Mutations of a minibinder against a bacterial PadR-type transcription regulator

The binder covered a target surface made of helices, strands and loops, where exposed aromatic rings and prolines lay among arginines and a few acidic side chains. The target was a bacterial protein containing the N-terminal domain of a PadR transcription regulator, and the binder was a helical miniprotein of 92 residues. All structures and binding effects described here were computed rather than measured.

Target sequence: MTYPTAAVLLAIRSGHRYGFDIMDATGLPDGTVYPILRRLERRGVLTGHWEEEAAARSEQRPQRRYYRLTPVGEEAMAEVEARFPALPRLFGTTPGTA

Starting binder sequence: DVLIKNASKSLRKRLKKRFDNFYKKMQKEIKEVKKKVKRLGGKGKGIARQLKDLIKVLNKFKKLFENGKITYRQFNSYVDFIFTKIFQLLDQ

Predicted structure:
């Protein structure tokens, strides 16, 4: 478990759901965030889906790809908390809360 | 959200500076992606073509934002869409 991967997971847990928002919340570069998202999705840690077309159209923008933790991803959060115990507080969440 | 051409002088300067700084960071990351594709040699040739096309689209949206044709929110969404596609392409 690396710091960039832990930061991405915590950002998603904290409600940041798409690549640009996650990048802004973590301060990580796009060359780091997007490959992590792809790897985590391929491994089943995250699941992704395209935003509803009507929602994107109403704001006159392209669809976003939203991510959420899978059950495998929720198990990985225990390792994040063990390896990086201070990191969750930087995202305004307490470990183990909904 | 506003078109940059409709923003106040001070807001326009701040938006353009934020945009230019972000775009420079994106160009740096794209340069690293190009290095990865180049190392694939002939097997990466189709990937390199698709990457070139995606970069052209990104540059087009950059110009549209700078010329006041799209808002920062619209530009943000196009960047996210393009970068998502670029990194999905590399995952093949």
């Amino acid at each position: 478990m690396t710091y960039p991967t832990a930061a991405v997971l915590l950002a998603i847990r904290s409600g940041h759901r798409y690549g640009f928002d996650i990048m802004d919340a973590t301060g990580l570069p796009d060359g780091t965030v997007y490959p992590i998202l792809r790897r985590l999705e391929r491994r089943g840690v995250l699941t992704g889906h395209w935003e509803e077309e009507a929602a994107a159209r109403s704001e006159q923008r392209p669809q976003r790809r939203y991510y959420r933790l899978t059950p495998v991803g929720e198990e990985a959060m225990a390792e994040v908390e063990a390896r990086f115990p201070a990191l969750p507080r930087l995202f305004g969440t307490t470990p183990g809360t909904a | 959200d506003v078109l940059i051409k409709n923003a106040s002088k001070s807001l326009r300067k701040r938006l353009k500076k934020r945009f230019d700084n972000f775009y420079k960071k994106m160009q740096k990351e794209i340069k690293e992606v190009k290095k990865k594709v180049k190392r694939l040699g002939g097997k990466g040739k189709g990937i390199a073509r698709q990457l070139k096309d995606l970069i052209k689209v990104l540059n087009k949206f950059k110009k549209l934002f700078e010329n006041g044709k799209i808002t920062y929110r619209q530009f943000n969404s196009y960047v996210d869409f393009i970068f998502t596609k670029i990194f999905q392409l590399l995952d093949q």

The starting design met the target mainly through its third helix, from binder R73 beside target E59 to binder D91 beside target R38 and R42. Each step tested a mutation on the reference, meaning the best design up to that point.

Step 1. Introducing D80M into the starting design was predicted to loosen its grip on the target. Binder D80, in helix 3, had rested against target F20 and formed hydrogen bonds with the F20 backbone and with target Y34. With methionine, the binder could not be placed reliably. A carboxylate readily accepts hydrogen bonds from backbone amides and tyrosine hydroxyls, a role that methionine probably could not fill.

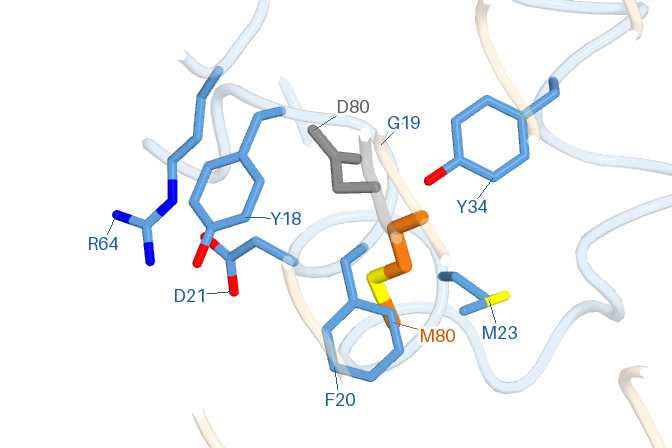
D80M overlaid on the earlier design's pose, with the old side chain in gray, the new one in orange and target residues, including G19, F20 and Y34, in blue. In every panel, a dashed line is a polar contact in that particular model; the description keeps to bonds found in a majority of the models.

Step 2. Y72E made the design a much tighter binder in the prediction. Binder Y72, in helix 3, had only grazed target F20, and the glutamate made no lasting contact. Nearby, binder Q74 gained a hydrogen bond to the backbone of target E59 and contact with target R61, while binder S77 gained a hydrogen bond to target R64. Removing a bulky ring may have let the helix settle against this loop, and a negative charge may have suited its arginines. The Y72E design became the reference.

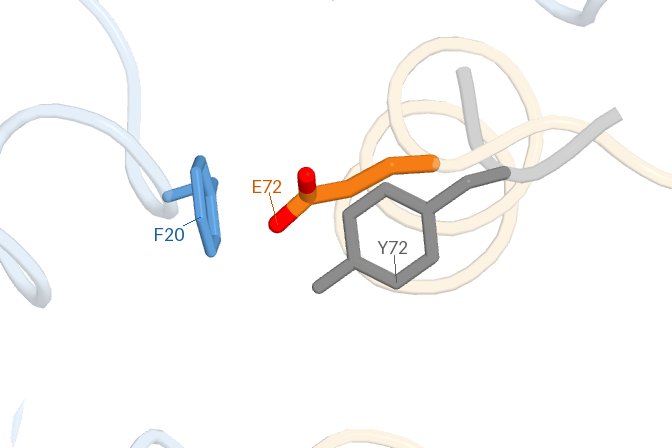
Y72E shown with target F20.

Step 3. F81L amounted to a large downgrade in predicted binding. Binder F81, in helix 3, had lain against target W50 and P62, and the leucine variant had no dependable bound arrangement. Leucine is hydrophobic, but it presumably lacked the broad, flat face that fits against tryptophan and proline rings.

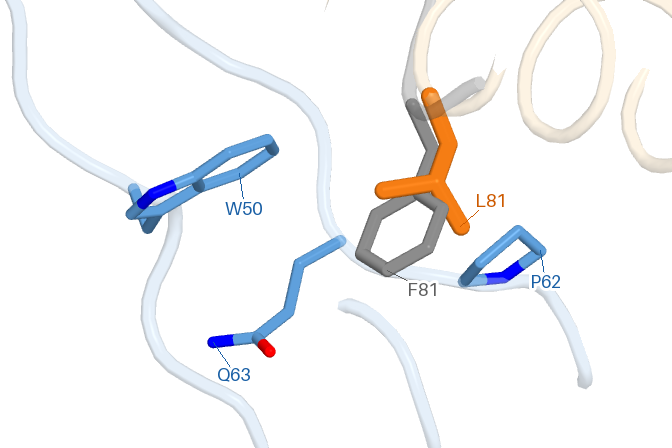
F81L shown with target W50, P62 and Q63.

Step 4. When R18M was evaluated, the result was a looser predicted binder than the reference. In helix 1, binder R18 had leaned on target F20, whereas methionine lay against target M23. Binder F22 also gained contact with target D30, binder F83 with target M23, and binder D80 a hydrogen bond to the target F20 backbone. These gains did not explain the decline, and R18 was retained.

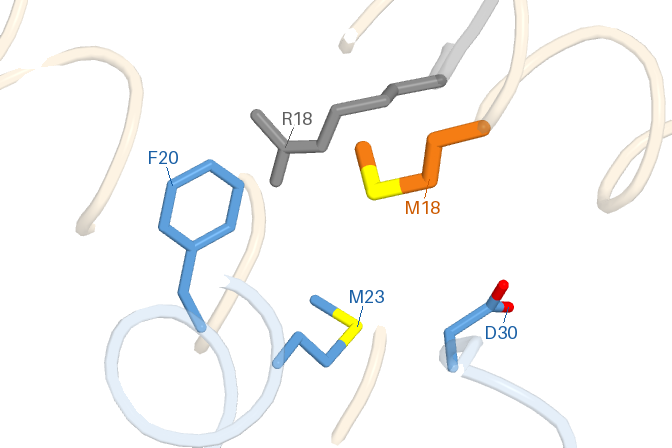
R18M shown with target F20, M23 and D30.

Step 5. The K85M variant was compared with the reference, and its computed binding was far worse. Both side chains lay against target W50 from helix 3. Binder R18 lost contact with target F20, binder F22 gained contact with target D30, and binder D80 exchanged a hydrogen bond to the backbone of target R65 for one to that of F20. Lysine may have offered the tryptophan ring a favorable positive charge that methionine lacked, although the contacts did not establish this.

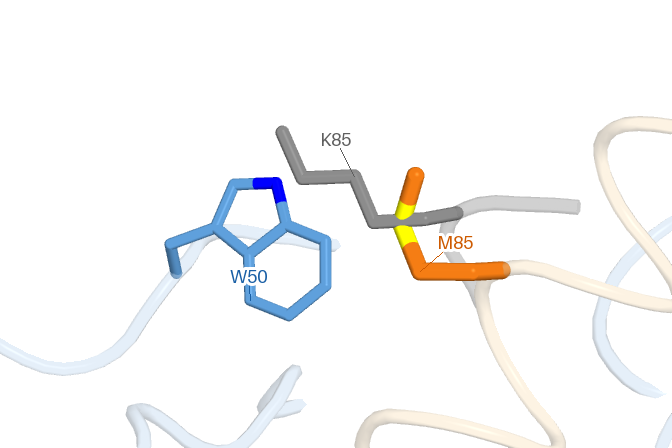
K85M shown with target W50.

Step 6. Placing F81M on the reference greatly weakened its modelled hold on the target. Once the binder's ring was removed from target W50 and P62, no trustworthy complex emerged. A flexible hydrophobic chain apparently could not stand in for the rigid ring, much as leucine had not.

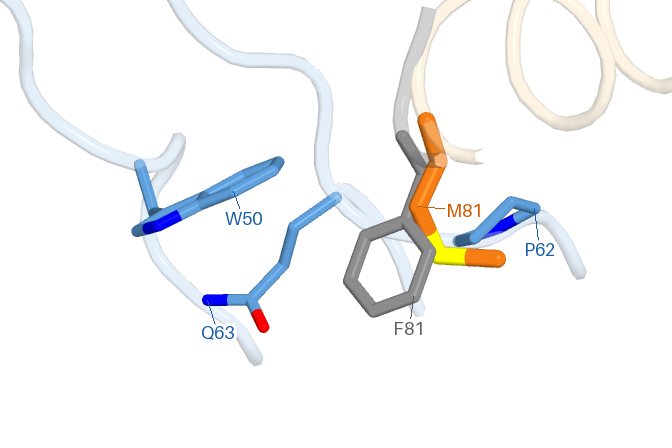
F81M shown with target W50, P62 and Q63.

Step 7. F81T was predicted to make the design a much looser binder than the reference. Its position on the target was uncertain. Threonine is small, partly polar and less favorable in a helix, so it probably left bare the surface of target W50 and P62 that phenylalanine had covered.

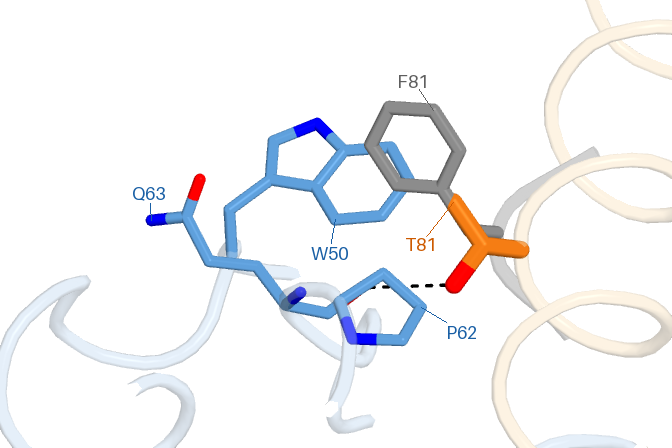
F81T shown with target W50, P62 and Q63.

Step 8. R73W was roughly neutral for predicted binding. Binder R73, in helix 3, had formed a salt bridge with target E59 while sitting near the like charges of target R61 and R64. Tryptophan only brushed R64. Binder Q74 lost its contact with target R61, binder S77 lost its hydrogen bond to target R64, and binder D80 shifted from target Y18 toward F20. Lost attraction and relieved repulsion may have cancelled, and the reference was unchanged.

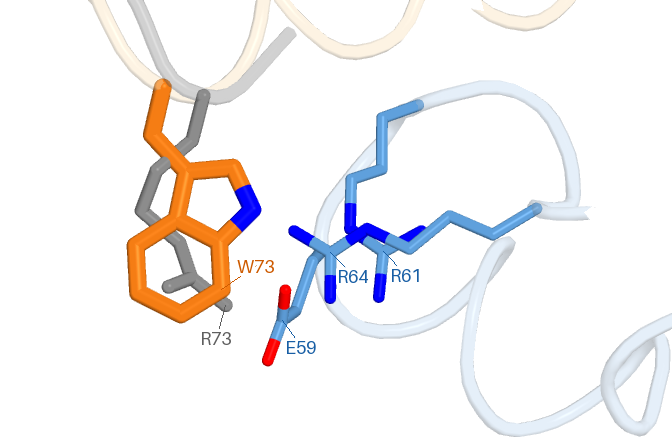
R73W shown with target E59, R61 and R64.

Step 9. Evaluation of K25D gave a far tighter predicted binder than the reference. This helix 1 position only skimmed target G31 with either side chain. Binder R18, however, left target F20 to form a salt bridge with target D30, and binder L90 gained contact with target R38. Binder S77 lost its hydrogen bond to target R64, and binder D80 its contact with target Y18. The benefit was probably indirect, perhaps because the charge reversal suited an arginine-rich site or helped reposition binder R18. Y72E+K25D became the reference.

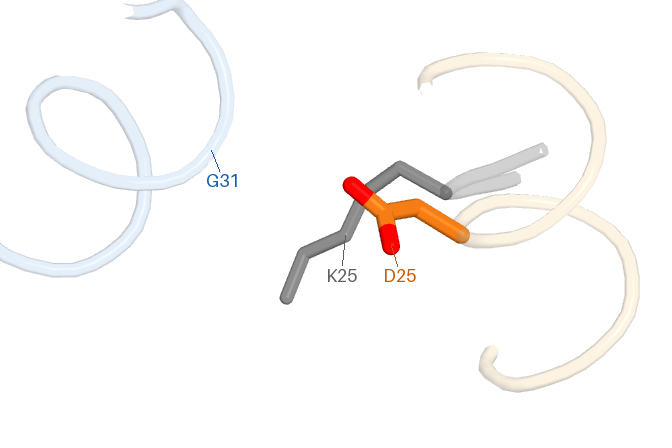
K25D shown with target G31.

Step 10. Set against the new reference, the N76S variant was predicted to bind far worse. Serine, like asparagine, touched target F20 from helix 3. Binder V79 gained contact with F20 and binder S77 with target P62 and R64, but binder D80 no longer rested on target Y34. The shorter side chain may have let the helix shift unfavorably, though the contacts did not account for so large a loss.

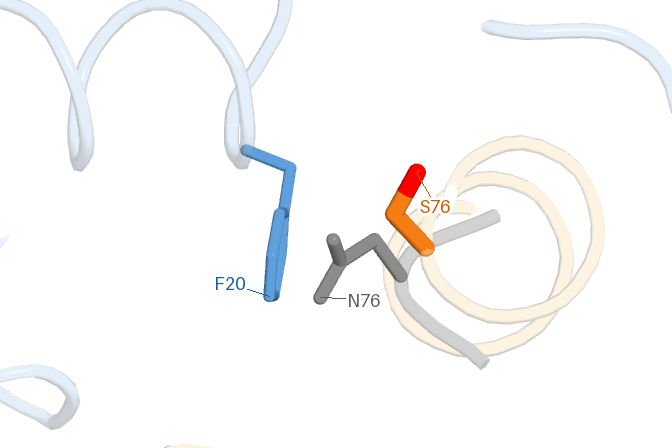
N76S shown with target F20.

Step 11. Adding G46K to the reference sharply loosened its predicted grip. The position lay in binder helix 2, and neither residue made persistent contact with the target, so the interface offered no explanation. A long, charged side chain in place of glycine may have disturbed the binder's own fold.

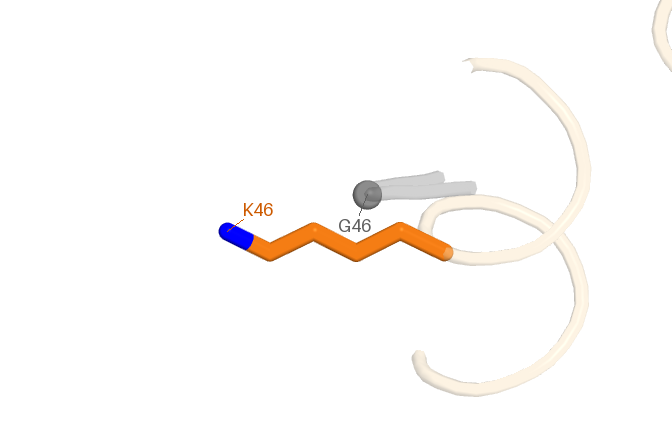
G46K with the old binder overlaid on the new pose and no target residue near enough to be drawn.

Step 12. D80N made the design a much weaker binder in the computation. Binder D80 had formed hydrogen bonds with the backbone of target G19 and F20 and with target Y34, against which it also rested. The asparagine variant could not be positioned with confidence. Because asparagine is nearly the same shape as aspartate, the result suggested that the site needed the charged carboxylate itself.

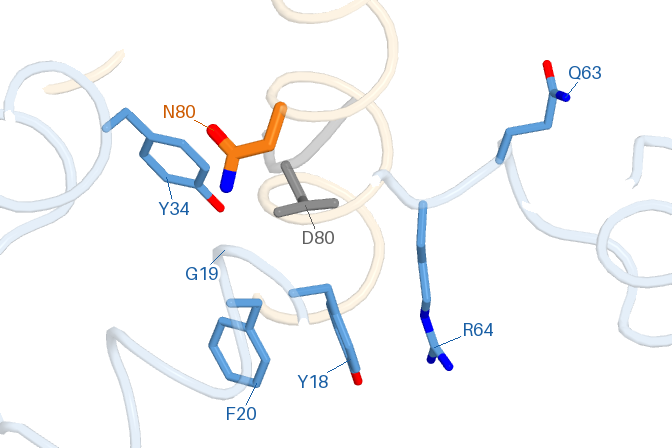
D80N overlaid on the earlier design's pose, with target residues including Y18, G19, F20 and Y34.

Step 13. F87I represented a downgrade in modelled binding. Binder F87, in helix 3, had covered target Y34, P35 and R38. Isoleucine kept Y34 and R38 but lost P35, while binder R18 regained contact with target F20. Branching close to the backbone probably kept isoleucine from filling the whole patch.

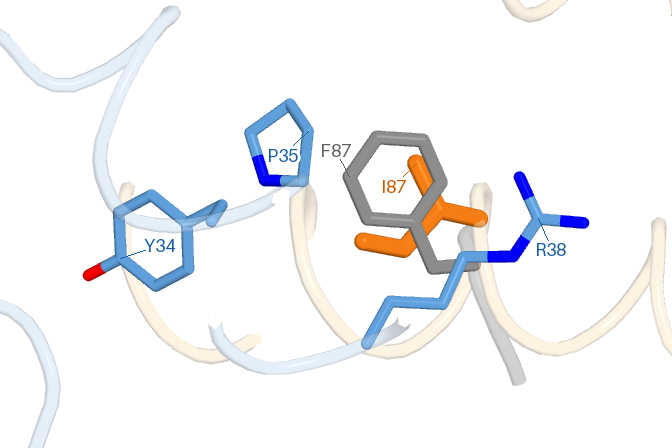
F87I shown with target Y34, P35 and R38.

Step 14. Testing D80F yielded a design expected to bind far more loosely than the reference. No reliable placement was found for it. Phenylalanine cannot reproduce the aspartate's hydrogen bonds to target G19, F20 and Y34, and together with methionine and asparagine it implied that this site favored an anion despite the surrounding aromatic rings.

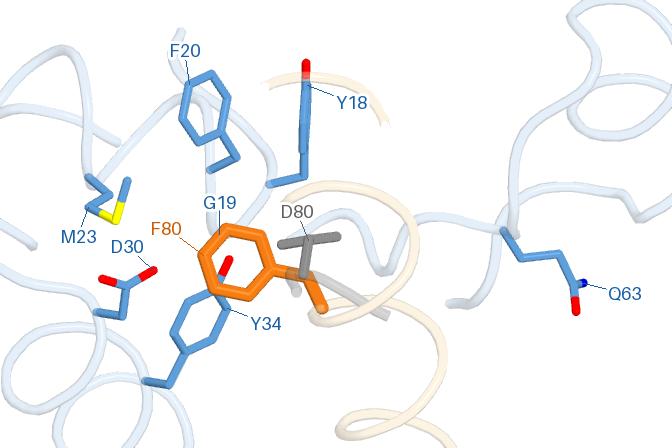
D80F overlaid on the earlier design's pose, with target residues including G19, F20, M23 and Y34.

Step 15. The F87D variant was judged far worse than the reference in predicted binding. Aspartate made only glancing contact with target Y34, P35 and R38, and binder L90 also came away from R38. Binder R18 gained contact with target F20, and binder S77 a hydrogen bond to target R61. The short acid formed no salt bridge with the nearby arginine, and the patch appeared to need nonpolar cover instead.

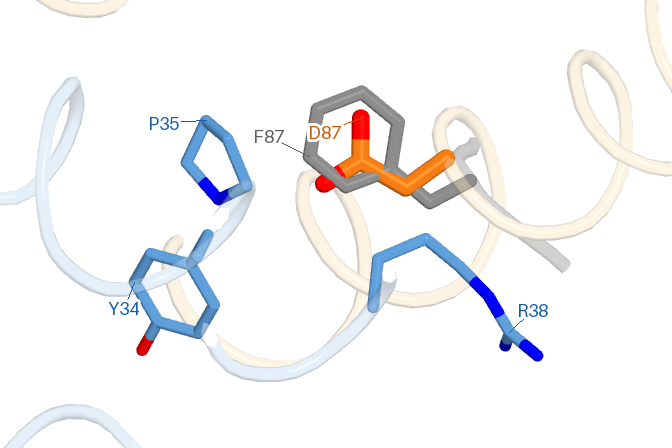
F87D shown with target Y34, P35 and R38.

Step 16. Introducing F87L left the predicted grip about the same. Leucine kept the contacts with target Y34, P35 and R38, while binder R18 gained contact with target F20 and binder S77 with target R61 and P62. Taken with isoleucine and aspartate, this suggested that the position needed hydrophobic reach across the patch, with or without a ring. The reference kept F87.

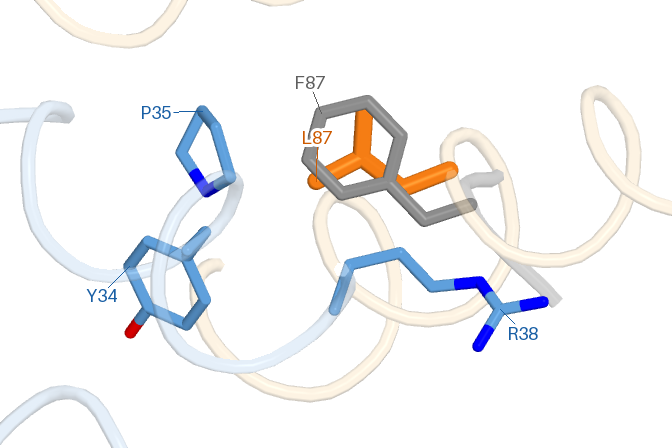
F87L shown with target Y34, P35 and R38.

Step 17. F81V was computed to make the design a much looser binder. As with leucine, methionine and threonine, the fit against target W50 and P62 gave way to an uncertain placement. Valine was probably too short to span those residues, consistent with a need for a large, flat side chain.

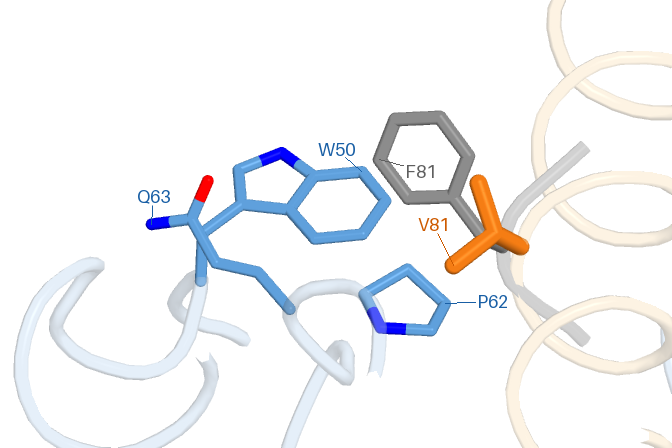
F81V shown with target W50, P62 and Q63.

Step 18. Q88E was a large setback for predicted binding. Binder Q88, in helix 3, had formed a hydrogen bond with target W50 and lain against W50 and R65, whereas glutamate touched target R38 instead. The salt bridge from binder R18 to target D30 disappeared, as did the contact of binder L90 with R38. The new charge may have drawn the side chain toward that arginine and unsettled its neighbors.

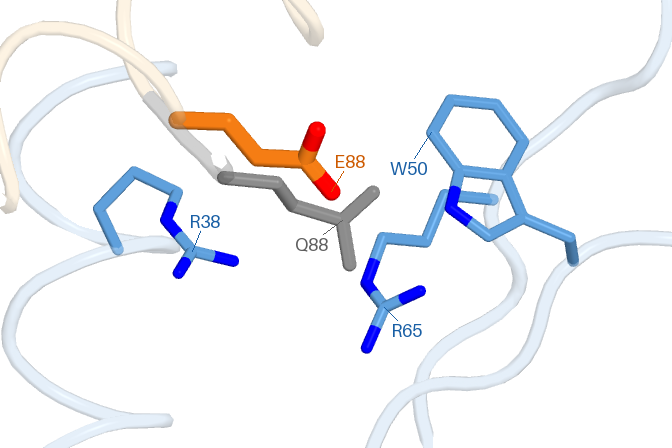
Q88E shown with target R38, W50 and R65.

Step 19. When F83Y was evaluated, the result was a tighter predicted binder than the reference. Binder F83, in helix 3, had touched target D30, G31 and Y34, and tyrosine kept D30 and Y34. Binder S77 regained its hydrogen bond to target R64, binder D80 gained contact with target Y18 but lost its bond to the G19 backbone, and binder D91 no longer rested on target R38. The hydroxyl may have suited this partly polar spot, although it showed no hydrogen bond to the target. The mutation was kept.

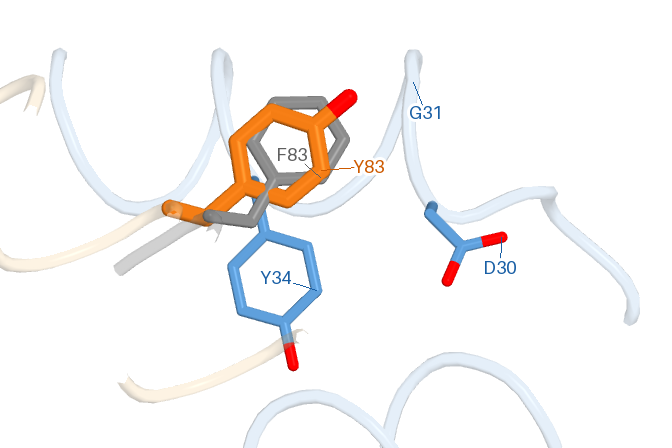
F83Y shown with target D30, G31 and Y34.

The best design overall was Y72E+K25D+F83Y, which was predicted to bind far better than the starting design and had a confidently modelled interface.

Final binder sequence: DVLIKNASKSLRKRLKKRFDNFYKDMQKEIKEVKKKVKRLGGKGKGIARQLKDLIKVLNKFKKLFENGKITERQFNSYVDFIYTKIFQLLDQ

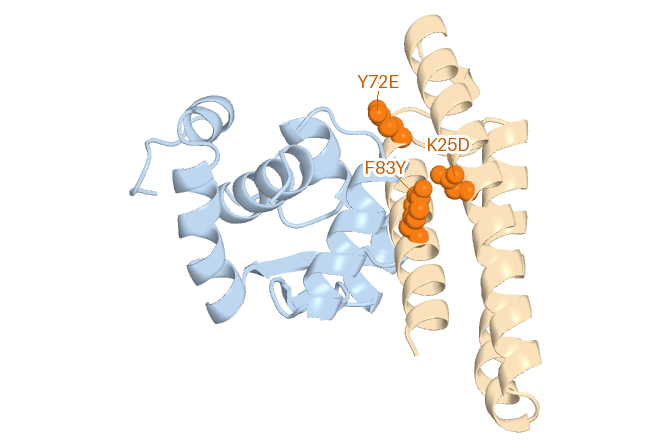
The final complex, with the target in pale blue, the binder in pale orange and the side chains of Y72E+K25D+F83Y as orange spheres.

The predictions favored an interface carried by binder helix 3. Position 80 called for aspartate, within hydrogen-bonding reach of target Y34 and the nearby backbone, and position 81 for phenylalanine against target W50 and P62. Position 87 needed a hydrophobic side chain spanning target Y34, P35 and R38, either phenylalanine or leucine, and tyrosine was preferred at position 83 beside target D30 and Y34. The predictions also favored keeping binder N76 at target F20, binder K85 and Q88 near target W50, and binder R18 within reach of target D30. Binder D91 paired with target R38 and R42 but was not varied, while position 73 tolerated tryptophan.

Acidic residues were favored at binder positions 25 and 72, on the margins of the interface, but not at 87 or 88. The other changes to avoid, according to the predictions, were removing the carboxylate at 80 or the ring at 81, placing isoleucine at 87 or serine at 76, exchanging the basic residues at 18 and 85 for methionine, and replacing glycine 46 with lysine.